The starting design is a helical minibinder of 94 residues that lays its first helix across a loop-rich surface of its target, a Crinkler effector protein N-terminal domain-containing protein from Glomeraceae. All structures and binding outcomes described here are computed, not measured.

Target sequence: MSTVGMPIRLWCLVRGCSSAFKVVIGDGNDIDDLKEAISNKLPNDVKAIQLVLWRVNIDQSQIKATSIDDILNDEDKLEISGLTIGEAFPSIEGNNVRVIVEVPVFAEQPSASGK

Starting design: SEEVREQLQLYIIMLETYLYQLGKYMSKKLRRLTKRIVEELQEQHRKGEVDYRYSIRELRKLVRQTEKEAGDHEGLKELARFTKRFIRFMEEQL

Backbone model:
Amino acid sequence: MSTVGMPIRLWCLVRGCSSAFKVVIGDGNDIDDLKEAISNKLPNDVKAIQLVLWRVNIDQSQIKATSIDDILNDEDKLEISGLTIGEAFPSIEGNNVRVIVEVPVFAEQPSASGK
Amino acid sequence: SEEVREQLQLYIIMLETYLYQLGKYMSKKLRRLTKRIVEELQEQHRKGEVDYRYSIRELRKLVRQTEKEAGDHEGLKELARFTKRFIRFMEEQL
């Protein structure tokens, strides 16, 4: 993946995890490029297309104190493939976590309707 | 080494993810063991001091307990396989 525009450092946190990691991406890159950059920081069997991303703004010192599930909004889900990083994150300051990443595990859901 | 720190971080992330998503399929014993191992590996990663022999022993306990409980549950089978792969990586560092 080529960097398009100004490089920025974007701090990401996998949903359920306690430690953030950084990806470098251009502000002219799009959400699909971001998913690919994130997948490159994860084990090879995690595919970029499988990832679900949300915009957040969490101070890293507050990760453990924050109930992540309570702050995720459908409106902040990054679903538009052509949206650029600059459009999605018009300002980035410091090292706050700006992306929550959901990584599916291959759990078989027997009879999901039978809950 | 930098490779070891990276692979340890990847394993910790995935182990936390398994605990988060599959915890409801785990016994209380397996959840506690998984959580303890996550915490121990996080501390080793923070310190930059990996105890390979101790960690391999604890990860083998995790594999045994996971396989005992997994039955046909594909997610728990994957946890066991993923952990075995990481054990092999750690053994290669000895």

Along the binder's helix 1, L10 and M14 rest against target P43, I13 meets target V14, and Y18 and L22 cover target V105. E16, Y20 and Q21 supply hydrogen bonds, while R85 in helix 4 forms a salt bridge with target D45. Throughout, residues belong to the binder unless marked as the target's.

## Variant 1: G75R

G75R is expected to reduce affinity sharply. G75, in helix 4, makes a backbone-to-backbone hydrogen bond with target F106, whereas the mutant cannot be placed reliably on the target. Glycine lets two backbones approach closely, and there may be no room for arginine.

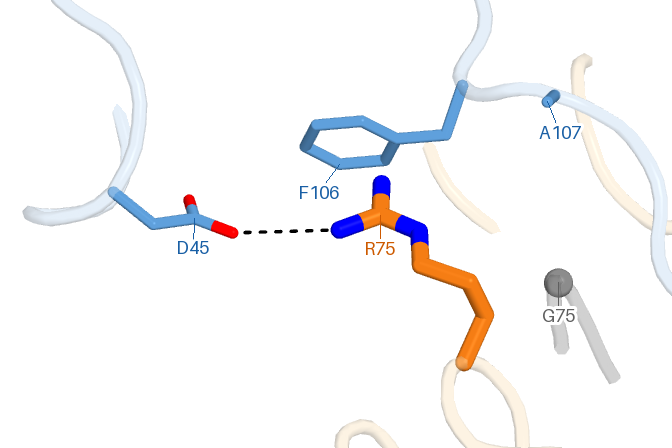
G75R near target D45, F106 and A107, with the old side chain gray, the new one orange and target residues blue. The close-ups each come from a single predicted structure, whose polar contacts are dashed; the text follows the consensus of the predictions, so the two can differ.

## Variant 2: M14Y/L22F

The pair M14Y/L22F is computed to be highly unfavorable. M14 and L22 make nonpolar contacts with target P43 and V105, respectively, and with aromatic rings at both positions no dependable binding mode emerges. Crowding is plausible, but neither mutation can be singled out.

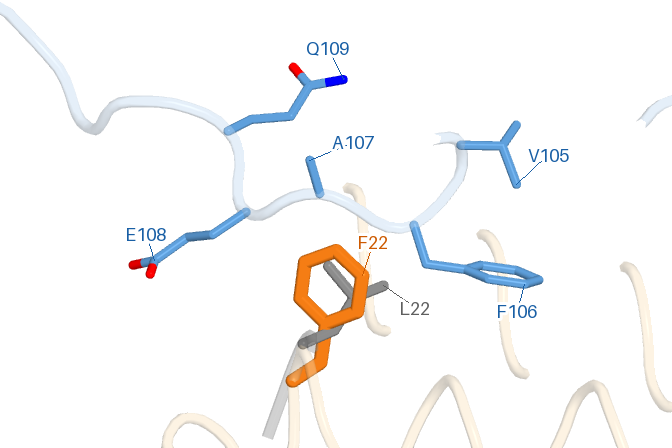
L22F near target V105, F106 and A107.

## Variant 3: I13Y

A large loss of affinity is expected from I13Y. Isoleucine lies against target V14, while the tyrosine variant's placement is uncertain. The longer ring and its polar hydroxyl probably fit poorly in this hydrophobic contact.

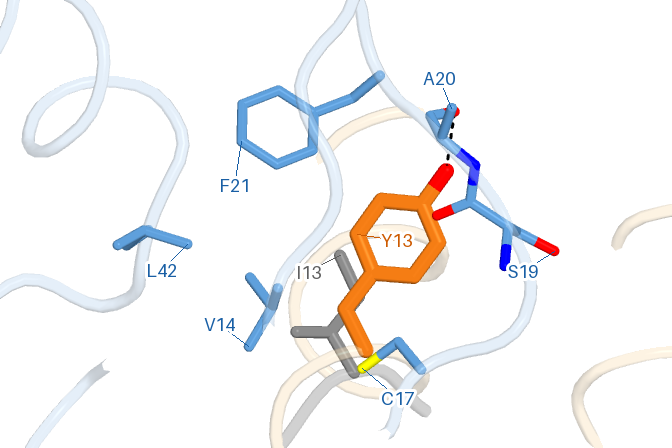
I13Y among target V14, C17, F21 and L42.

## Variant 4: M14V

M14V is computed to be strongly unfavorable. Methionine reaches target P43, but valine yields no trustworthy complex to inspect. A short, beta-branched side chain may fail to span the gap, and it is also less suited to a helix.

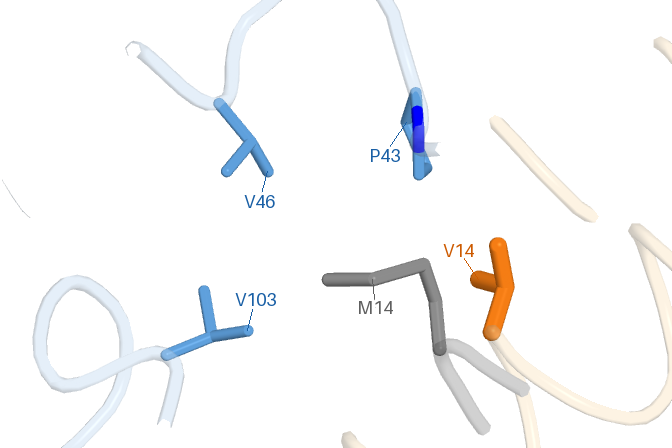
M14V beside target P43, V46 and V103.

## Variant 5: E16K

The charge reversal E16K is expected to reduce affinity greatly. E16 touches target C17 and hydrogen-bonds to both the backbone and side chain of target S18. With lysine, the binder has no well-defined position, perhaps because an ammonium group cannot accept hydrogen bonds as a carboxylate does.

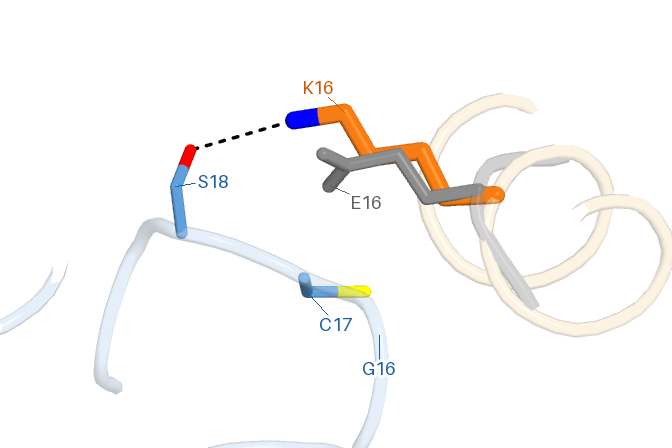
E16K at target G16, C17 and S18.

## Variant 6: Y18F/E74Q

Y18F/E74Q leaves predicted affinity about the same. F18 keeps the contact with target V105, suggesting that the hydroxyl is dispensable. Position 74 only grazes the target before and after, and I13 gains a contact with target C17. Neither mutation is carried forward.

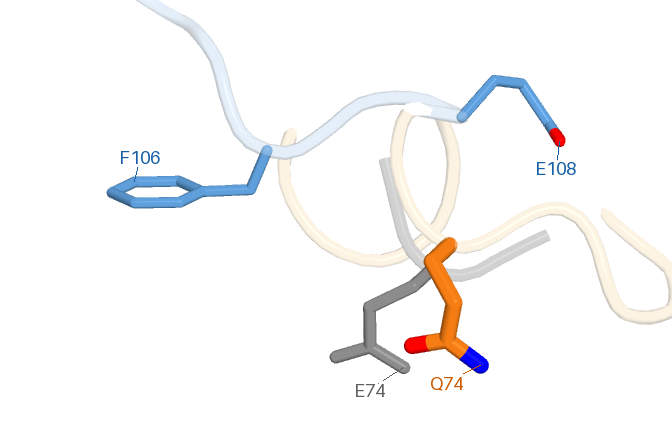
E74Q near target F106 and E108.

## Variant 7: E16D/Y20I

Together, E16D/Y20I are computed to be very unfavorable. The original residues hydrogen-bond to target S18, R15 and D69, and the variant has no reliable modelled arrangement. Aspartate keeps the charge but shortens the reach, and isoleucine's side chain cannot hydrogen-bond, so either could be responsible.

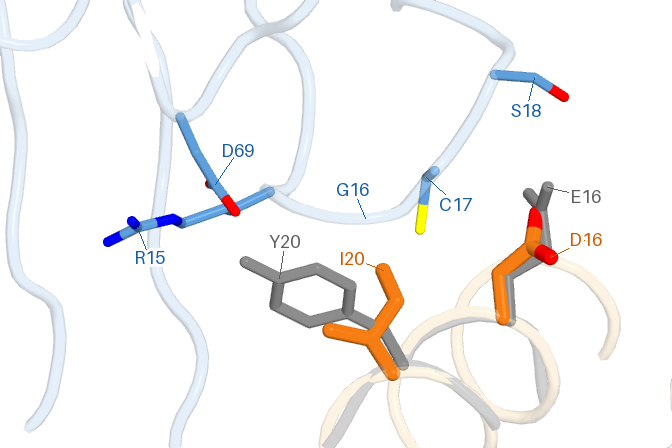
E16D/Y20I laid onto the earlier design's pose, near target R15, S18 and D69.

## Variant 8: Y20I

On its own, Y20I is expected to reduce affinity substantially. Tyrosine lies along target R15 and G16 and hydrogen-bonds to target R15 and D69; isoleucine simply touches target G16 and V103. The binder shifts, gaining hydrogen bonds to target S19 and A20 but losing nonpolar contacts made by L10, I13 and Y18. Y20 thus appears to help position the whole helix.

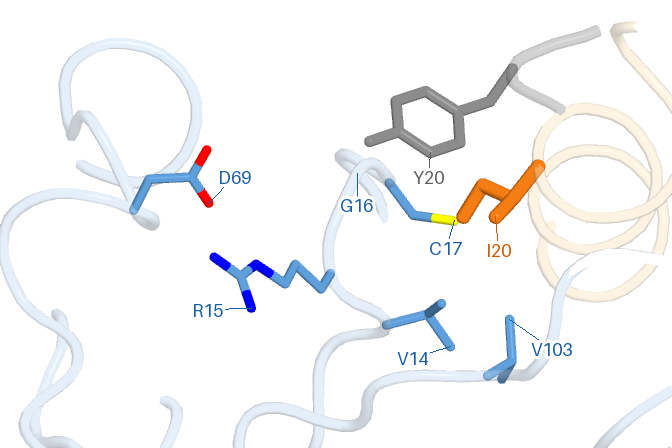
Y20I among target R15, G16, D69 and V103.

## Variant 9: L10A

L10A is expected to enhance affinity. Alanine retains leucine's contacts with target L42 and P43, and I13 now reaches target L42 too. The smaller residue may let its neighbor on the helix settle closer. This variant replaces the starting design as the running best.

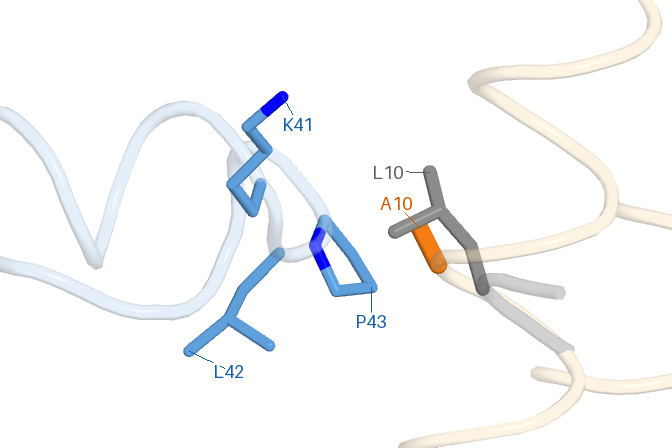
L10A beside target K41, L42 and P43.

## Variant 10: E16R

Added to the running best, E16R is computed to be strongly unfavorable. Arginine still touches target C17, but both hydrogen bonds from position 16 to target S18 disappear, as does the one from Q42. A bond gained between Y20 and target R15 does not compensate. As with lysine, the likely problem is the missing acceptor.

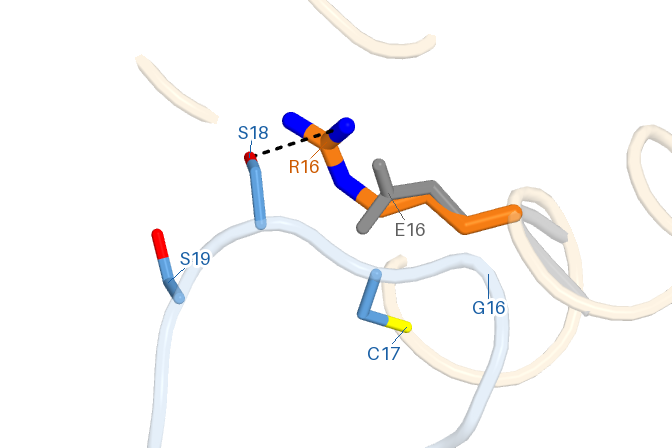
E16R at target C17, S18 and S19.

## Variant 11: Q21K

Little change in affinity is expected from Q21K. Lysine trades a hydrogen bond to the backbone of target V103 for a salt bridge with target E102 and stays against target V105, while E78 gains contact with target F106. The exchange seems roughly even, and the running best keeps Q21.

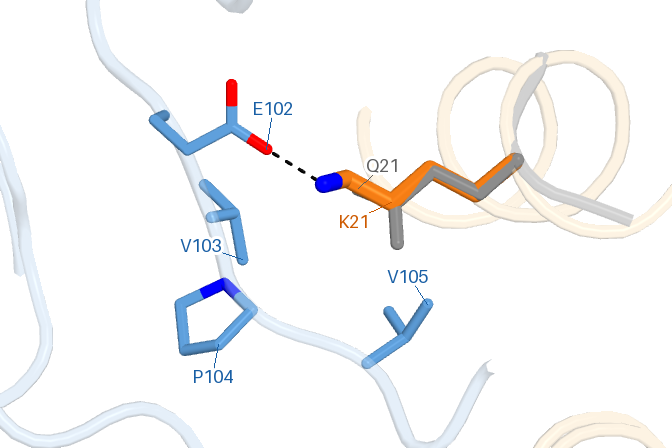
Q21K near target E102, V103 and V105.

## Variant 12: Q9N

Q9N is computed to be essentially neutral. Glutamine only brushes target F21 and K41, and the shorter asparagine brushes target F21 alone, so little appears to be at stake. The running best is unchanged.

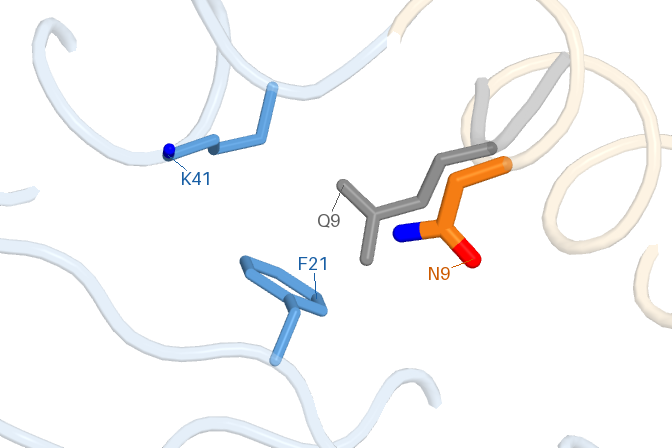
Q9N near target F21 and K41.

## Variant 13: M14F/L22F

M14F/L22F is expected to reduce affinity markedly. In the running best, M14 contacts target P43, V46 and V103; F14 keeps only the first and adds target F106. Position 22, previously without a stable partner, now meets target F106 and A107. Rigid rings may fit less well than the aliphatic chains, although their separate effects are unresolved.

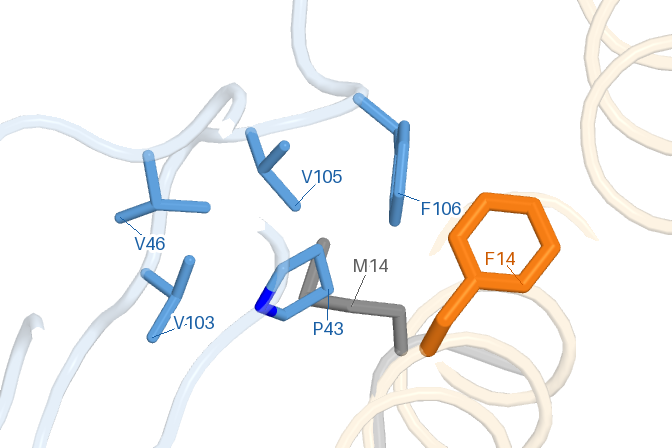
M14F among target P43, V46, V103 and F106.

## Variant 14: Q9N/Q42I

The combination Q9N/Q42I is computed to be favorable. Position 9 remains peripheral, and position 42 in helix 2 gives up its hydrogen bond to target S18, merely skimming that loop. Y11 and Y25 gain contacts with target P43 and F106, respectively, while I13 loses target L42 and F82 loses target P43.

Since Q9N alone is neutral, the gain probably depends on Q42I, alone or with N9, though the local contacts do not explain it. The running best is now Q9N/L10A/Q42I.

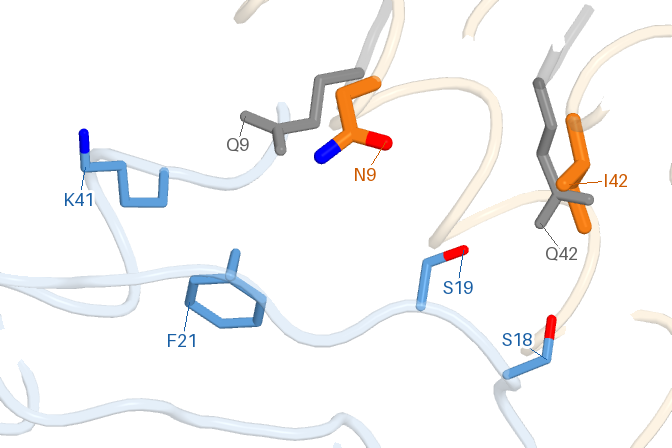
Q9N/Q42I with target S18, S19, F21 and K41.

## Variant 15: A10L

The reversion A10L is expected to enhance affinity, and it is carried forward. Where alanine touches target L42 and P43, leucine now meets target F21, K41 and P43. N9 gains a hydrogen bond to the backbone of target A20, I13 reaches target S19 and F82 regains target P43, although M14 loses target V46.

The preference at position 10 has therefore reversed. Q9N/Q42I may seat the helix so that leucine finds a better fit than it has in the starting design.

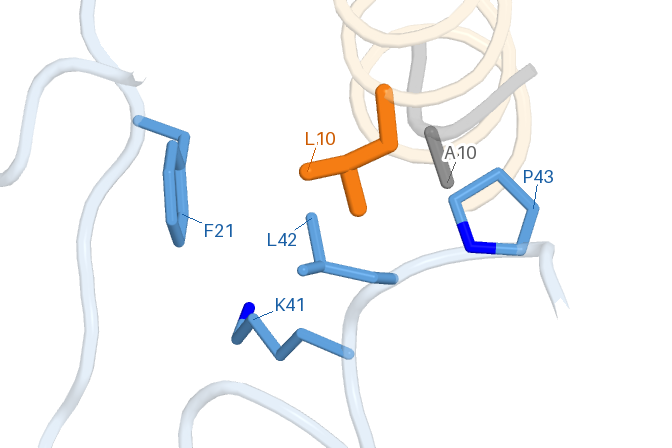
A10L among target F21, K41, L42 and P43.

## Variant 16: I13Q/T17Y

A steep drop in affinity is expected for I13Q/T17Y. Position 13 exchanges packing against target V14, S19 and F21 for hydrogen bonds to target S19. Y17 keeps threonine's contact with target V14 and adds others, including hydrogen bonds to target E102 and the backbone of target V103. However, N9 and Q21 lose their bonds to the target backbone. The new interactions may displace more valuable ones, but the cost cannot be assigned to either mutation.

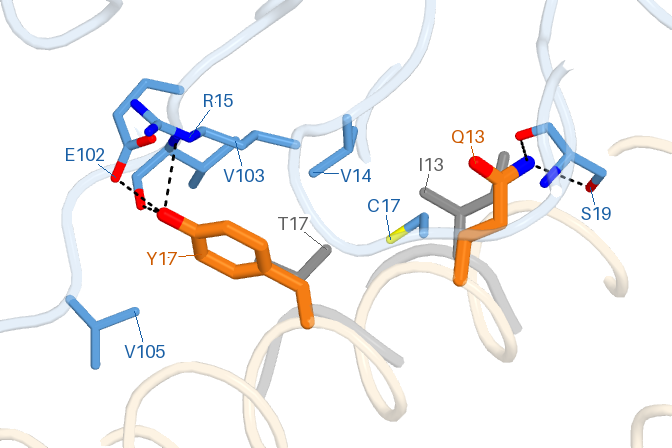
I13Q/T17Y with target V14, S19, E102 and V103.

## Variant 17: L22Y

L22Y is computed to be highly unfavorable. Leucine rests on target F106 in the running best, whereas the tyrosine variant cannot be positioned with confidence. Both variants containing L22F also fare badly, which suggests that this site accommodates aromatic rings poorly.

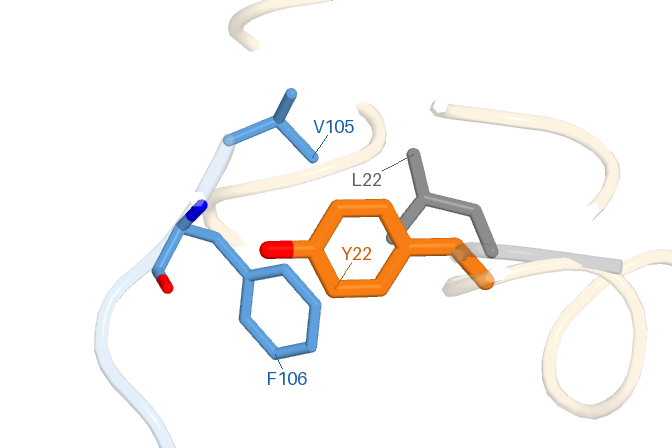
L22Y laid onto the earlier design's pose, beside target V105 and F106.

## What the predictions favor

The best design overall is variant 15. It differs from the starting design only by Q9N/Q42I, yet is computed to be far more favorable.

Final design: SEEVREQLNLYIIMLETYLYQLGKYMSKKLRRLTKRIVEELIEQHRKGEVDYRYSIRELRKLVRQTEKEAGDHEGLKELARFTKRFIRFMEEQL

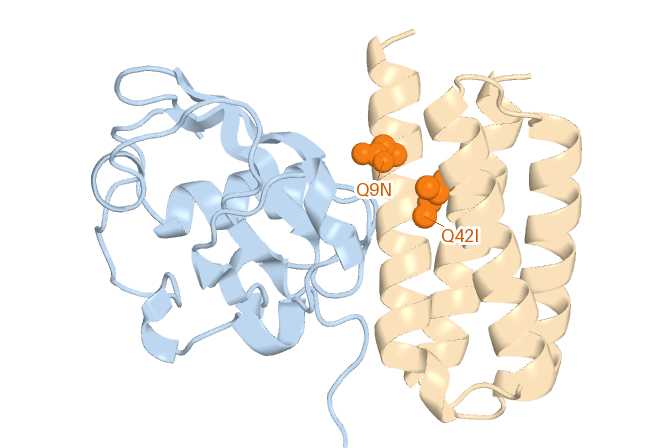
The final complex, with the target pale blue, the binder pale orange and the Q9N/Q42I side chains as orange spheres.

The predictions favor a helix with an aliphatic core: L10, I13 and M14 cover the patch around target V14, F21 and P43, and L22 meets target F106. Aromatic Y11, Y18, Y25 and F82 extend this packing. Isoleucine is favored at position 42 alongside N9, and the preferred size at position 10 depends on that background.

Among polar contacts, the predictions favor glutamate at 16 for target S18 and tyrosine at 20 for target R15 and D69. N9 and Q21 bond to the target backbone, though position 21 tolerates lysine. E6 and R85 form salt bridges with target K41 and D45, whose importance is untested.

They disfavor a positive charge at 16, isoleucine at 20, valine at 14, tyrosine at 13 or 22, and arginine in place of G75. Aromatic rings at 14 or 17 and glutamine at 13 are also suspect, though seen only in paired mutations. On this surface, preserving the modelled aliphatic fit and anchoring hydrogen bonds appears to matter more than adding contacts.